Editing an antibody Fv against a bacterial DUF3846 domain-containing protein

Target sequence: MKVIYIEGNDSEPVVKDIKGDLAELQSLVGGYIQVIYYHDVAIVCNEDGKFLELKPNRLIIDRDRNLYDIICGPMLVTSQIEDGSLTEEQIEKWKYVFS

Starting Fv: VH: EVKLEESGGGLVQPGGSMKLSCAASGFFSMLMNLDWVRQSPEKGLEWVAEIKPKEDNYATNYAESVKGRFTISRDDSRSVVYLQMNNLKPEDTGIYYCTGDRLKYWGQGTTLTVSS VL: DIVLTQSPASLAVSLGQRATISCRASESVDSGGRKYMNWFQQKAGQPPKFLIYAASYLQSGVPARFSGSGSGTDFSLIIHPVEEDDTAVYFCQQSKSDSKTFGGGTKLEIK

Predicted complex (target, then binder):
């Protein structure tokens, strides 16, 4: 499946092709996963990133400019469609949004 | 987004059996723990059972009040979780919710009534 | 099982004021520095909505006027300022043990 990986706040978003099984997802984020649904994507990150005091990576803002969430530690951007694989349109959009 | 849709509730006599189903949607639904939680006016919210994902060998846990009578199971290929309920008692009456990702996502519930 | 006792059973708060809801566990729900206490909001005719995890961290999209605190056996949910949309029943829930349990609920009304 094609996803966007963002290691930290200083990192550019990169496209990765992954298997997408639970073990791989947990390895990429460095712990047990949580999934945050936002527009047409699902964001995967460490479930305890805030408790573990992992470095802030990206802020997620809703359409009213209110804070929706703060993502701490490495994160993945995936699609909400069937296999979780991003389309080319989603890759273009979300690389820009998280640039 | 995860969507959870329960079915199979209804009226059953004490000592009877019923099987509940929960259709789960979304890519991550079957990578997560799935639970049944019930609610009644007398007991409030009561966790019933959990089943862990494939990577945790589908391990199960049950509330003491249902152990030996209820069986949680899942079919990842169909994206469905089940609750088989045997030897039903009036105390089992309530709304049964399917939940995902450690109780973060909830279905609308299905009502079970155990009465003569 | 870990018994959770909520207080008060019901509470009426003026718009814009502070609501405080307490939850006491029969034994500590802390393990490894993590607090296994969650909070849920349930509006009439709806399933419970996940609100706070690990005692104090907000679920995505939950407004900052909600906050949680506590450790060990004593936990609180605070809503400040209270808005009309906050009319609901609030439940604490522990996940330290395999046998998860809920508090009895606290009904919040806006007077």
């Amino acid at each position: 499946m094609k996803v966007i990986y963002i290691e930290g706040n200083d990192s550019e978003p990169v496209v990765k092709d992954i298997k997408g099984d639970l073990a791989e997802l947990q390895s990429l984020v460095g712990g047990y996963i949580q999934v945050i649904y936002y527009h047409d994507v699902a964001i995967v990150c460490n479930e305890d990133g805030k408790f573990l005091e992992l470095k802030p990576n990206r802020l997620i803002i809703d359409r009213d400019r209110n804070l929706y969430d703060i993502i701490c530690g490495p994160m993945l951007v995936t699609s909400q469609i069937e296999d979780g694989s991003l389309t080319e349109e989603q890759i273009e959009k979300w690389k820009y949004v998280f640039s | 987004e995860v969507k959870l849709e329960e079915s199979g509730g209804g009226l059953v006599q004490p000592g009877g059996s019923m099987k509940l189903s929960c259709a789960a949607s979304g890519f991550f639904s079957m990578l997560m723990n799935l639970d049944w939680v019930r609610q009644s006016p007398e007991k409030g919210l009561e966790w019933v059972a959990e089943i862990k994902p494939k990577e945790d060998n589908y391990a199960t846990n049950y509330a003491e009040s249902v152990k030996g009578r209820f069986t949680i199971s899942r079919d990842d290929s169909r994206s469905v979780v089940y609750l088989q309920m045997n030897n039903l008692k009036p105390e089992d009456t309530g709304i049964y919710y399917c939940t995902g990702d450690r109780l973060k996502y909830w279905g609308q519930g299905t009502t079970l009534t155990v009465s003569s | 099982d870990i018994v959770l006792t909520q207080s008060p059973a019901s509470l009426a708060v003026s718009l814009g004021q502070r609501a405080t809801i307490s939850c006491r566990a029969s034994e500590s729900v802390d393990s490894g520095g993590r607090k296994y206490m969650n909070w849920f909001q349930q509006k009439a005719g709806q399933p419970p909505k996940f609100l706070i995890y690990a005692a104090s961290y907000l679920q995505s999209g939950v407004p900052a006027r909600f906050s949680g605190s506590g450790s060990g056996t004593d936990f609180s949910l605070i809503i400040h300022p209270v808005e009309e949309d906050d009319t609901a029943v609030y439940f604490c829930q522990q996940s330290k043990s395999d046998s998860k349990t809920f508090g009895g609920g606290t009904k919040l009304e806006i007077k």

The site on this DUF3846 protein combined a hydrophobic patch (Leu22, Leu25, Ile33, Val35, Ala42, Val44), the strand running through Val35 and Tyr37, acidic Glu47 and Asp48 near Lys50 and Phe51, and an edge at Tyr68 and Asp69. Antibody residues carry a VH or VL label and are numbered sequentially along each chain; unlabelled residues are the target's. All structures here were modelled, so every binding effect is a prediction and not a measurement.

The first variant combined VH F27L and VH L31A. VH Phe27 had rested against Met1, Asp83 and Gly84, while VH Leu31 had only grazed Gly20, Leu22 and Leu25. The result was expected to be a weaker binder than the starting design. VH Leu27 kept Gly84 and made a backbone hydrogen bond to Tyr37, but VH Ala31 merely brushed Leu22, and neighbouring residues lost contact with Ala42 and Val35. Shrinking both side chains probably left too much hydrophobic surface uncovered.

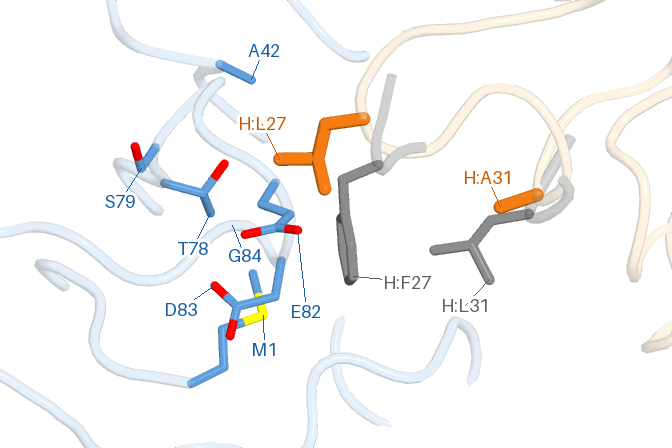
VH F27L and VH L31A with Met1, Asp83 and Gly84, old side chains in gray, new ones in orange and target residues in blue. In every panel, a dashed line is a polar contact in that particular model; a bond that most other predictions lack is treated as absent in the text.

Next came VH F28R with VL Y53L. VH Phe28 had nestled among Leu25, Val35, Ala42, Val44 and Thr78, and VL Tyr53 had lightly touched Gln34, Glu47 and Lys50. This variant was expected to be a far weaker binder, and it could not be placed reliably on the target. Burying a charge in that greasy pocket was a plausible cause, though the VL edit may have contributed.

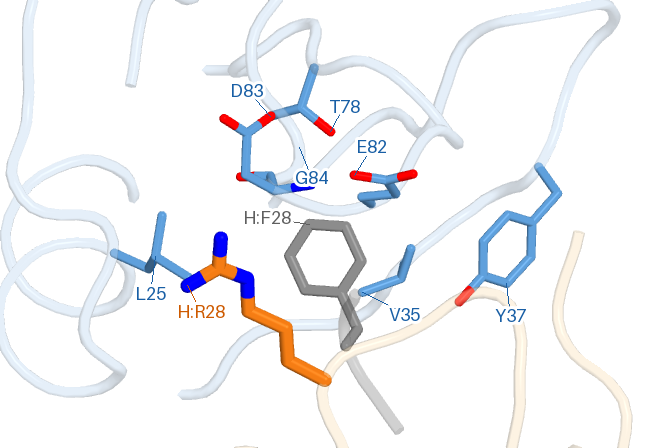
VH F28R, laid onto the earlier design's pose, with Leu25, Val35 and Thr78.

VH F28D and VH L31V changed the same pocket residue and the leucine skirting Leu22 and Leu25. Again a much weaker binder was expected, with no trustworthy pose. Aspartate is short and costly to strip of water, so it would be a poor substitute for a buried ring.

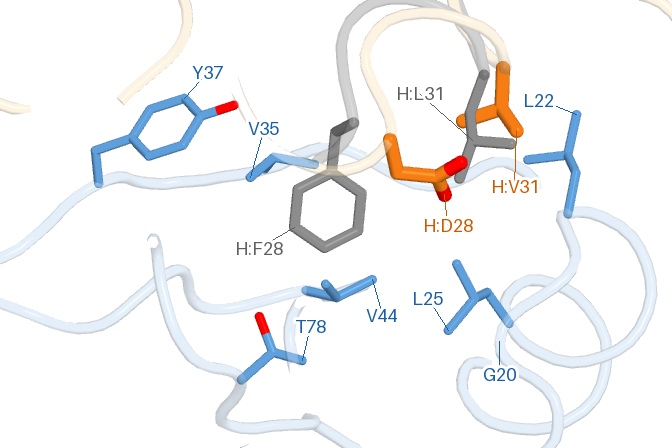
VH F28D and VH L31V, laid onto the earlier design's pose, with Leu22, Leu25, Val35 and Val44.

Another variant joined VH F28R to VL Y53P and VL S60A. Besides the pocket ring and the lightly touching tyrosine, this replaced a serine that lay against Tyr68 and hydrogen-bonded to Asp69. It was expected to be a far weaker binder, and its position was uncertain. Proline could have distorted the framework and alanine lacks the hydroxyl, but losing VH Phe28 was the common thread so far.

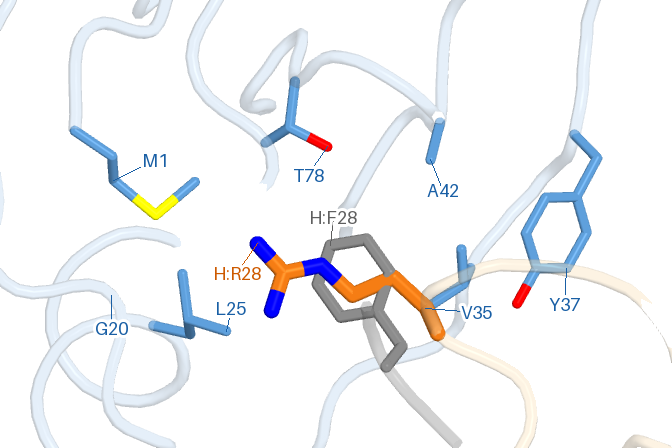
VH F28R with Leu25, Val35, Ala42 and Thr78.

VH L31F was then paired with VH D101E. The leucine had barely reached Gly20, Leu22 and Leu25, and the aspartate had barely reached Val35. The pair was expected to make a stronger binder and became the running best. VH Phe31 settled against Asp21, Leu22 and Leu25, and VH Glu101 hydrogen-bonded to the Val35 backbone. Longer reach seemed to turn glancing contacts into firm ones, outweighing packing lost at VH Phe27, VH Phe28 and VH Met32. Neither edit was tested alone.

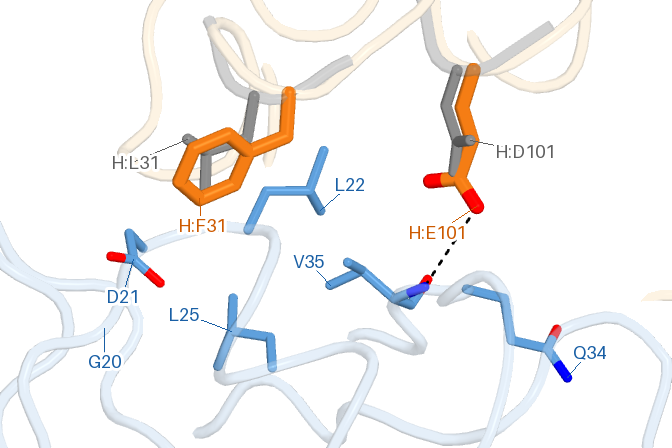
VH L31F and VH D101E with Asp21, Leu22, Leu25 and Val35.

On that background, VL G33Y and VL S60D replaced a glycine grazing Phe51 and the serine bonded to Asp69. The expectation was a far weaker binder. VL Tyr33 gained contacts with Asp48, Phe51 and Leu52, but VL Asp60 sat close to the like-charged Asp69. The hydrogen bonds from VH Glu101 and VH Tyr105 to Val35 vanished, as did the backbone bond from VL Gly61 to Tyr68. Repulsion, the added bulk or both may have shifted the Fv.

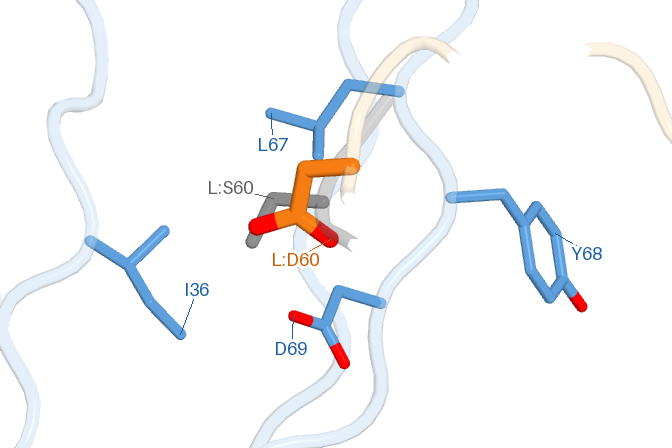
VL S60D with Leu67, Tyr68 and Asp69.

VL S97T altered a CDR-L3 serine with no lasting target contact. Predicted binding was essentially unchanged, and the running best stayed. The threonine did not engage the target either.

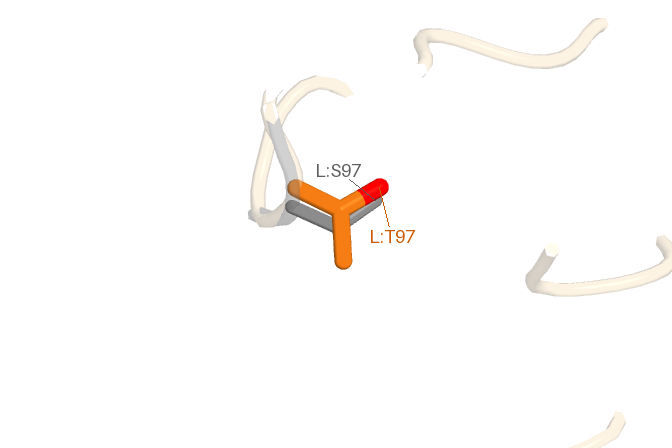
VL S97T, with no target residue close enough to draw.

VL Y57Q replaced a tyrosine lying against Lys50 and Phe51. This single edit was expected to give a weaker binder. The glutamine only brushed Lys50, suggesting that the ring had mattered as a broad surface against Phe51 and the lysine side chain.

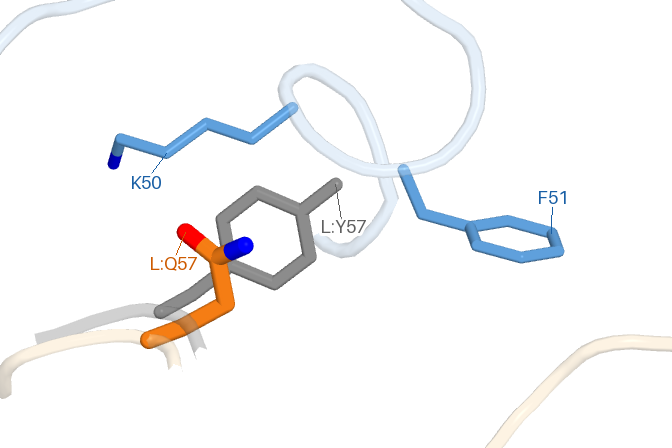
VL Y57Q with Lys50 and Phe51.

VH Y105L came with VL Y53Q. VH Tyr105 had hydrogen-bonded to the Val35 backbone and leaned on Tyr37, while VL Tyr53 had skimmed Glu47 and Lys50. A weaker binder was expected. VH Leu105 held no consistent contact and VL Gln53 barely met Glu47, so the lost VH interactions were the likelier explanation.

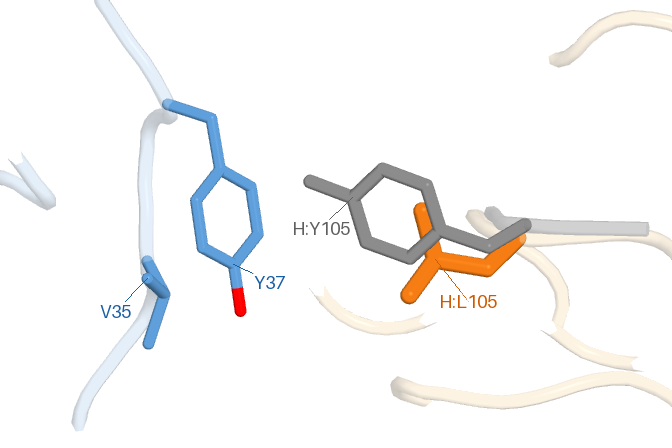
VH Y105L with Val35 and Tyr37.

VH Y105F with VL G33F changed that same tyrosine and the glycine near Phe51. This variant was also expected to be a weaker binder. VH Phe105 kept Tyr37 and VL Phe33 packed against Phe51, but both the VH 105 and VH Glu101 bonds to Val35 disappeared. The hydroxyl probably mattered, although both variants with a ring at VL 33 lost these bonds, so that edit could share the blame.

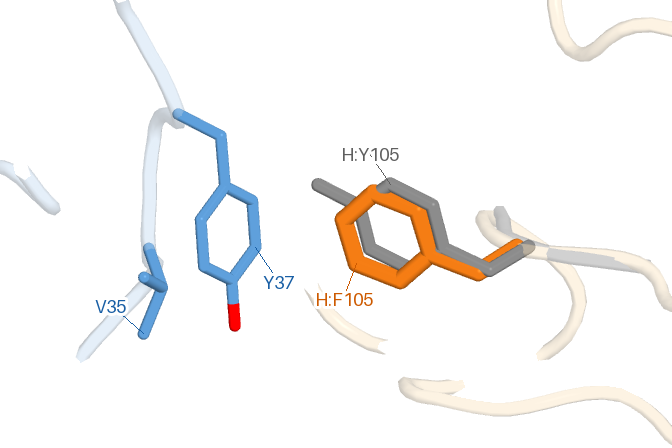
VH Y105F with Val35 and Tyr37.

VL Q59N shortened a CDR-L2 residue that had no regular contact with the target. It was expected to be a stronger binder and became the running best. VL Asn59 also stayed clear of the target, while VH Lys104 gained a hydrogen bond to the Val35 backbone. Any effect was presumably indirect, and the contacts did not show how it arose.

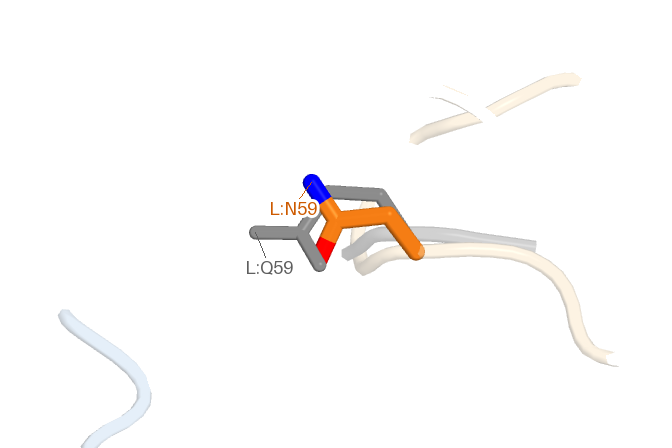
VL Q59N, with no target residue near enough to be shown.

VH F28N, VH Y105K and VL Y53L together replaced the ring among Val35, Ala42, Val44 and Thr78, the tyrosine engaging Val35 and Tyr37, and the tyrosine skimming Glu47 and Lys50. The variant was expected to be a much weaker binder and had no dependable pose. Removing two well-engaged aromatics probably cost too much, though the edits could not be separated.

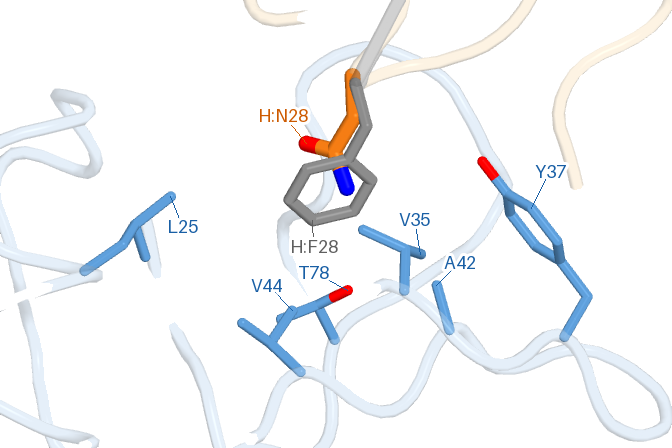
VH F28N, laid onto the earlier design's pose, with Val35, Ala42, Val44 and Thr78.

VH M32F, VH L34M and VH D56E followed. VH Met32 by then only grazed Tyr37, and the other two had no stable contact. Expected to be a stronger binder, this variant became the running best. VH Phe32 packed against Ile33 and Val35, and VH Phe28 regained Leu25, while VH Glu1 lost Tyr37 and VH Phe27 lost Met1. VH Met34 and VH Glu56 stayed off the target, making the new ring the likeliest contributor, though it was not isolated.

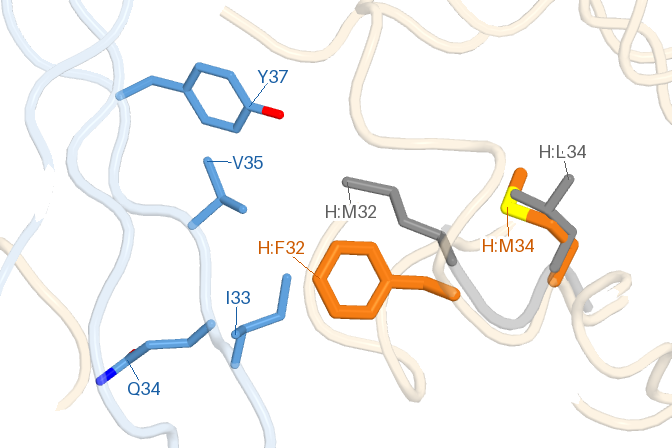
VH M32F and VH L34M with Ile33, Val35 and Tyr37.

VH F32Y added a hydroxyl to the ring resting on Ile33 and Val35. The expected result was a weaker binder. VH Tyr32 hydrogen-bonded to Tyr37 but gave up that packing, apparently a poor trade.

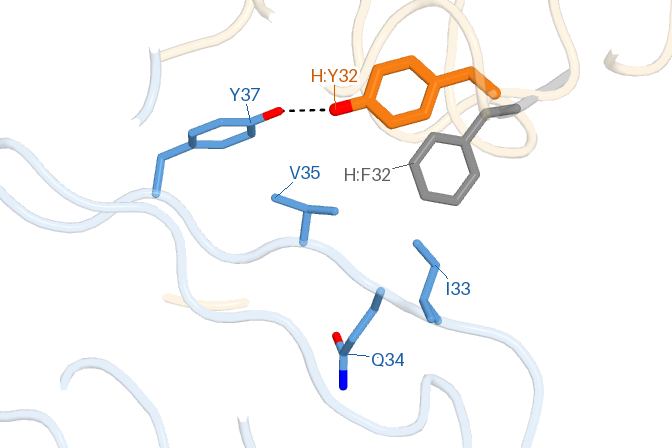
VH F32Y with Ile33, Val35 and Tyr37.

VL S60Y enlarged the serine that touched Tyr68 and bonded to Asp69. It was expected to be a weaker binder. The tyrosine packed against Ile36, Tyr68 and Asp69 but lacked the hydrogen bond, which the extra surface seemingly could not replace.

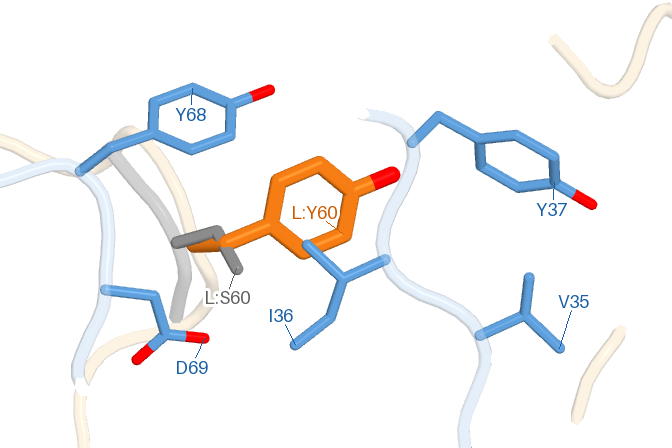
VL S60Y with Ile36, Tyr68 and Asp69.

The best design overall carried VH L31F, M32F, L34M, D56E and D101E plus VL Q59N. It was expected to be a far stronger binder than the start, with a confidently modelled interface.

Final Fv: VH: EVKLEESGGGLVQPGGSMKLSCAASGFFSMFFNMDWVRQSPEKGLEWVAEIKPKEENYATNYAESVKGRFTISRDDSRSVVYLQMNNLKPEDTGIYYCTGERLKYWGQGTTLTVSS VL: DIVLTQSPASLAVSLGQRATISCRASESVDSGGRKYMNWFQQKAGQPPKFLIYAASYLNSGVPARFSGSGSGTDFSLIIHPVEEDDTAVYFCQQSKSDSKTFGGGTKLEIK

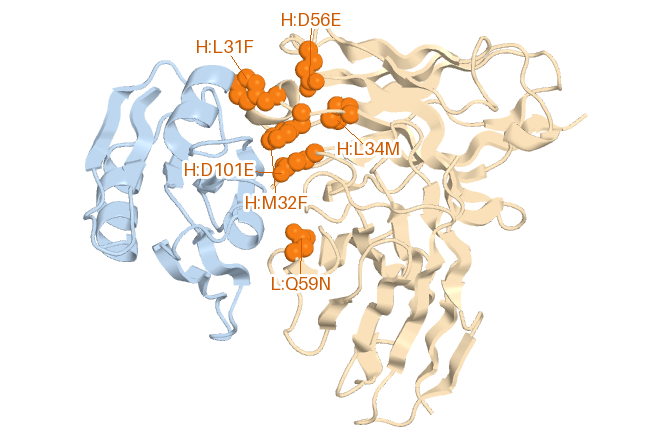
The final complex, with the target in pale blue, the binder in pale orange and side chains differing from the start as orange spheres.

The predictions favored phenylalanines over the hydrophobic patch: VH 28 in the pocket at Val35, Ala42 and Val44, VH 31 on Leu22 and Leu25, and VH 32 on Ile33 and Val35. They also favored hydrogen bonds to the Val35 backbone from VH Glu101, VH Lys104 and VH Tyr105, a ring at VL 57 against Lys50 and Phe51, and a small hydroxyl at VL 60 for Asp69. VH Arg102 and VL Arg34 formed salt bridges to Glu47 and Asp48, though neither was edited.

The predictions argued against charged or polar residues at VH 28 and an acid beside Asp69, both seen only in combination with other edits. They also disfavored tyrosine at VH 32 or VL 60, and variants that gained packing at the price of the Val35 hydrogen bonds.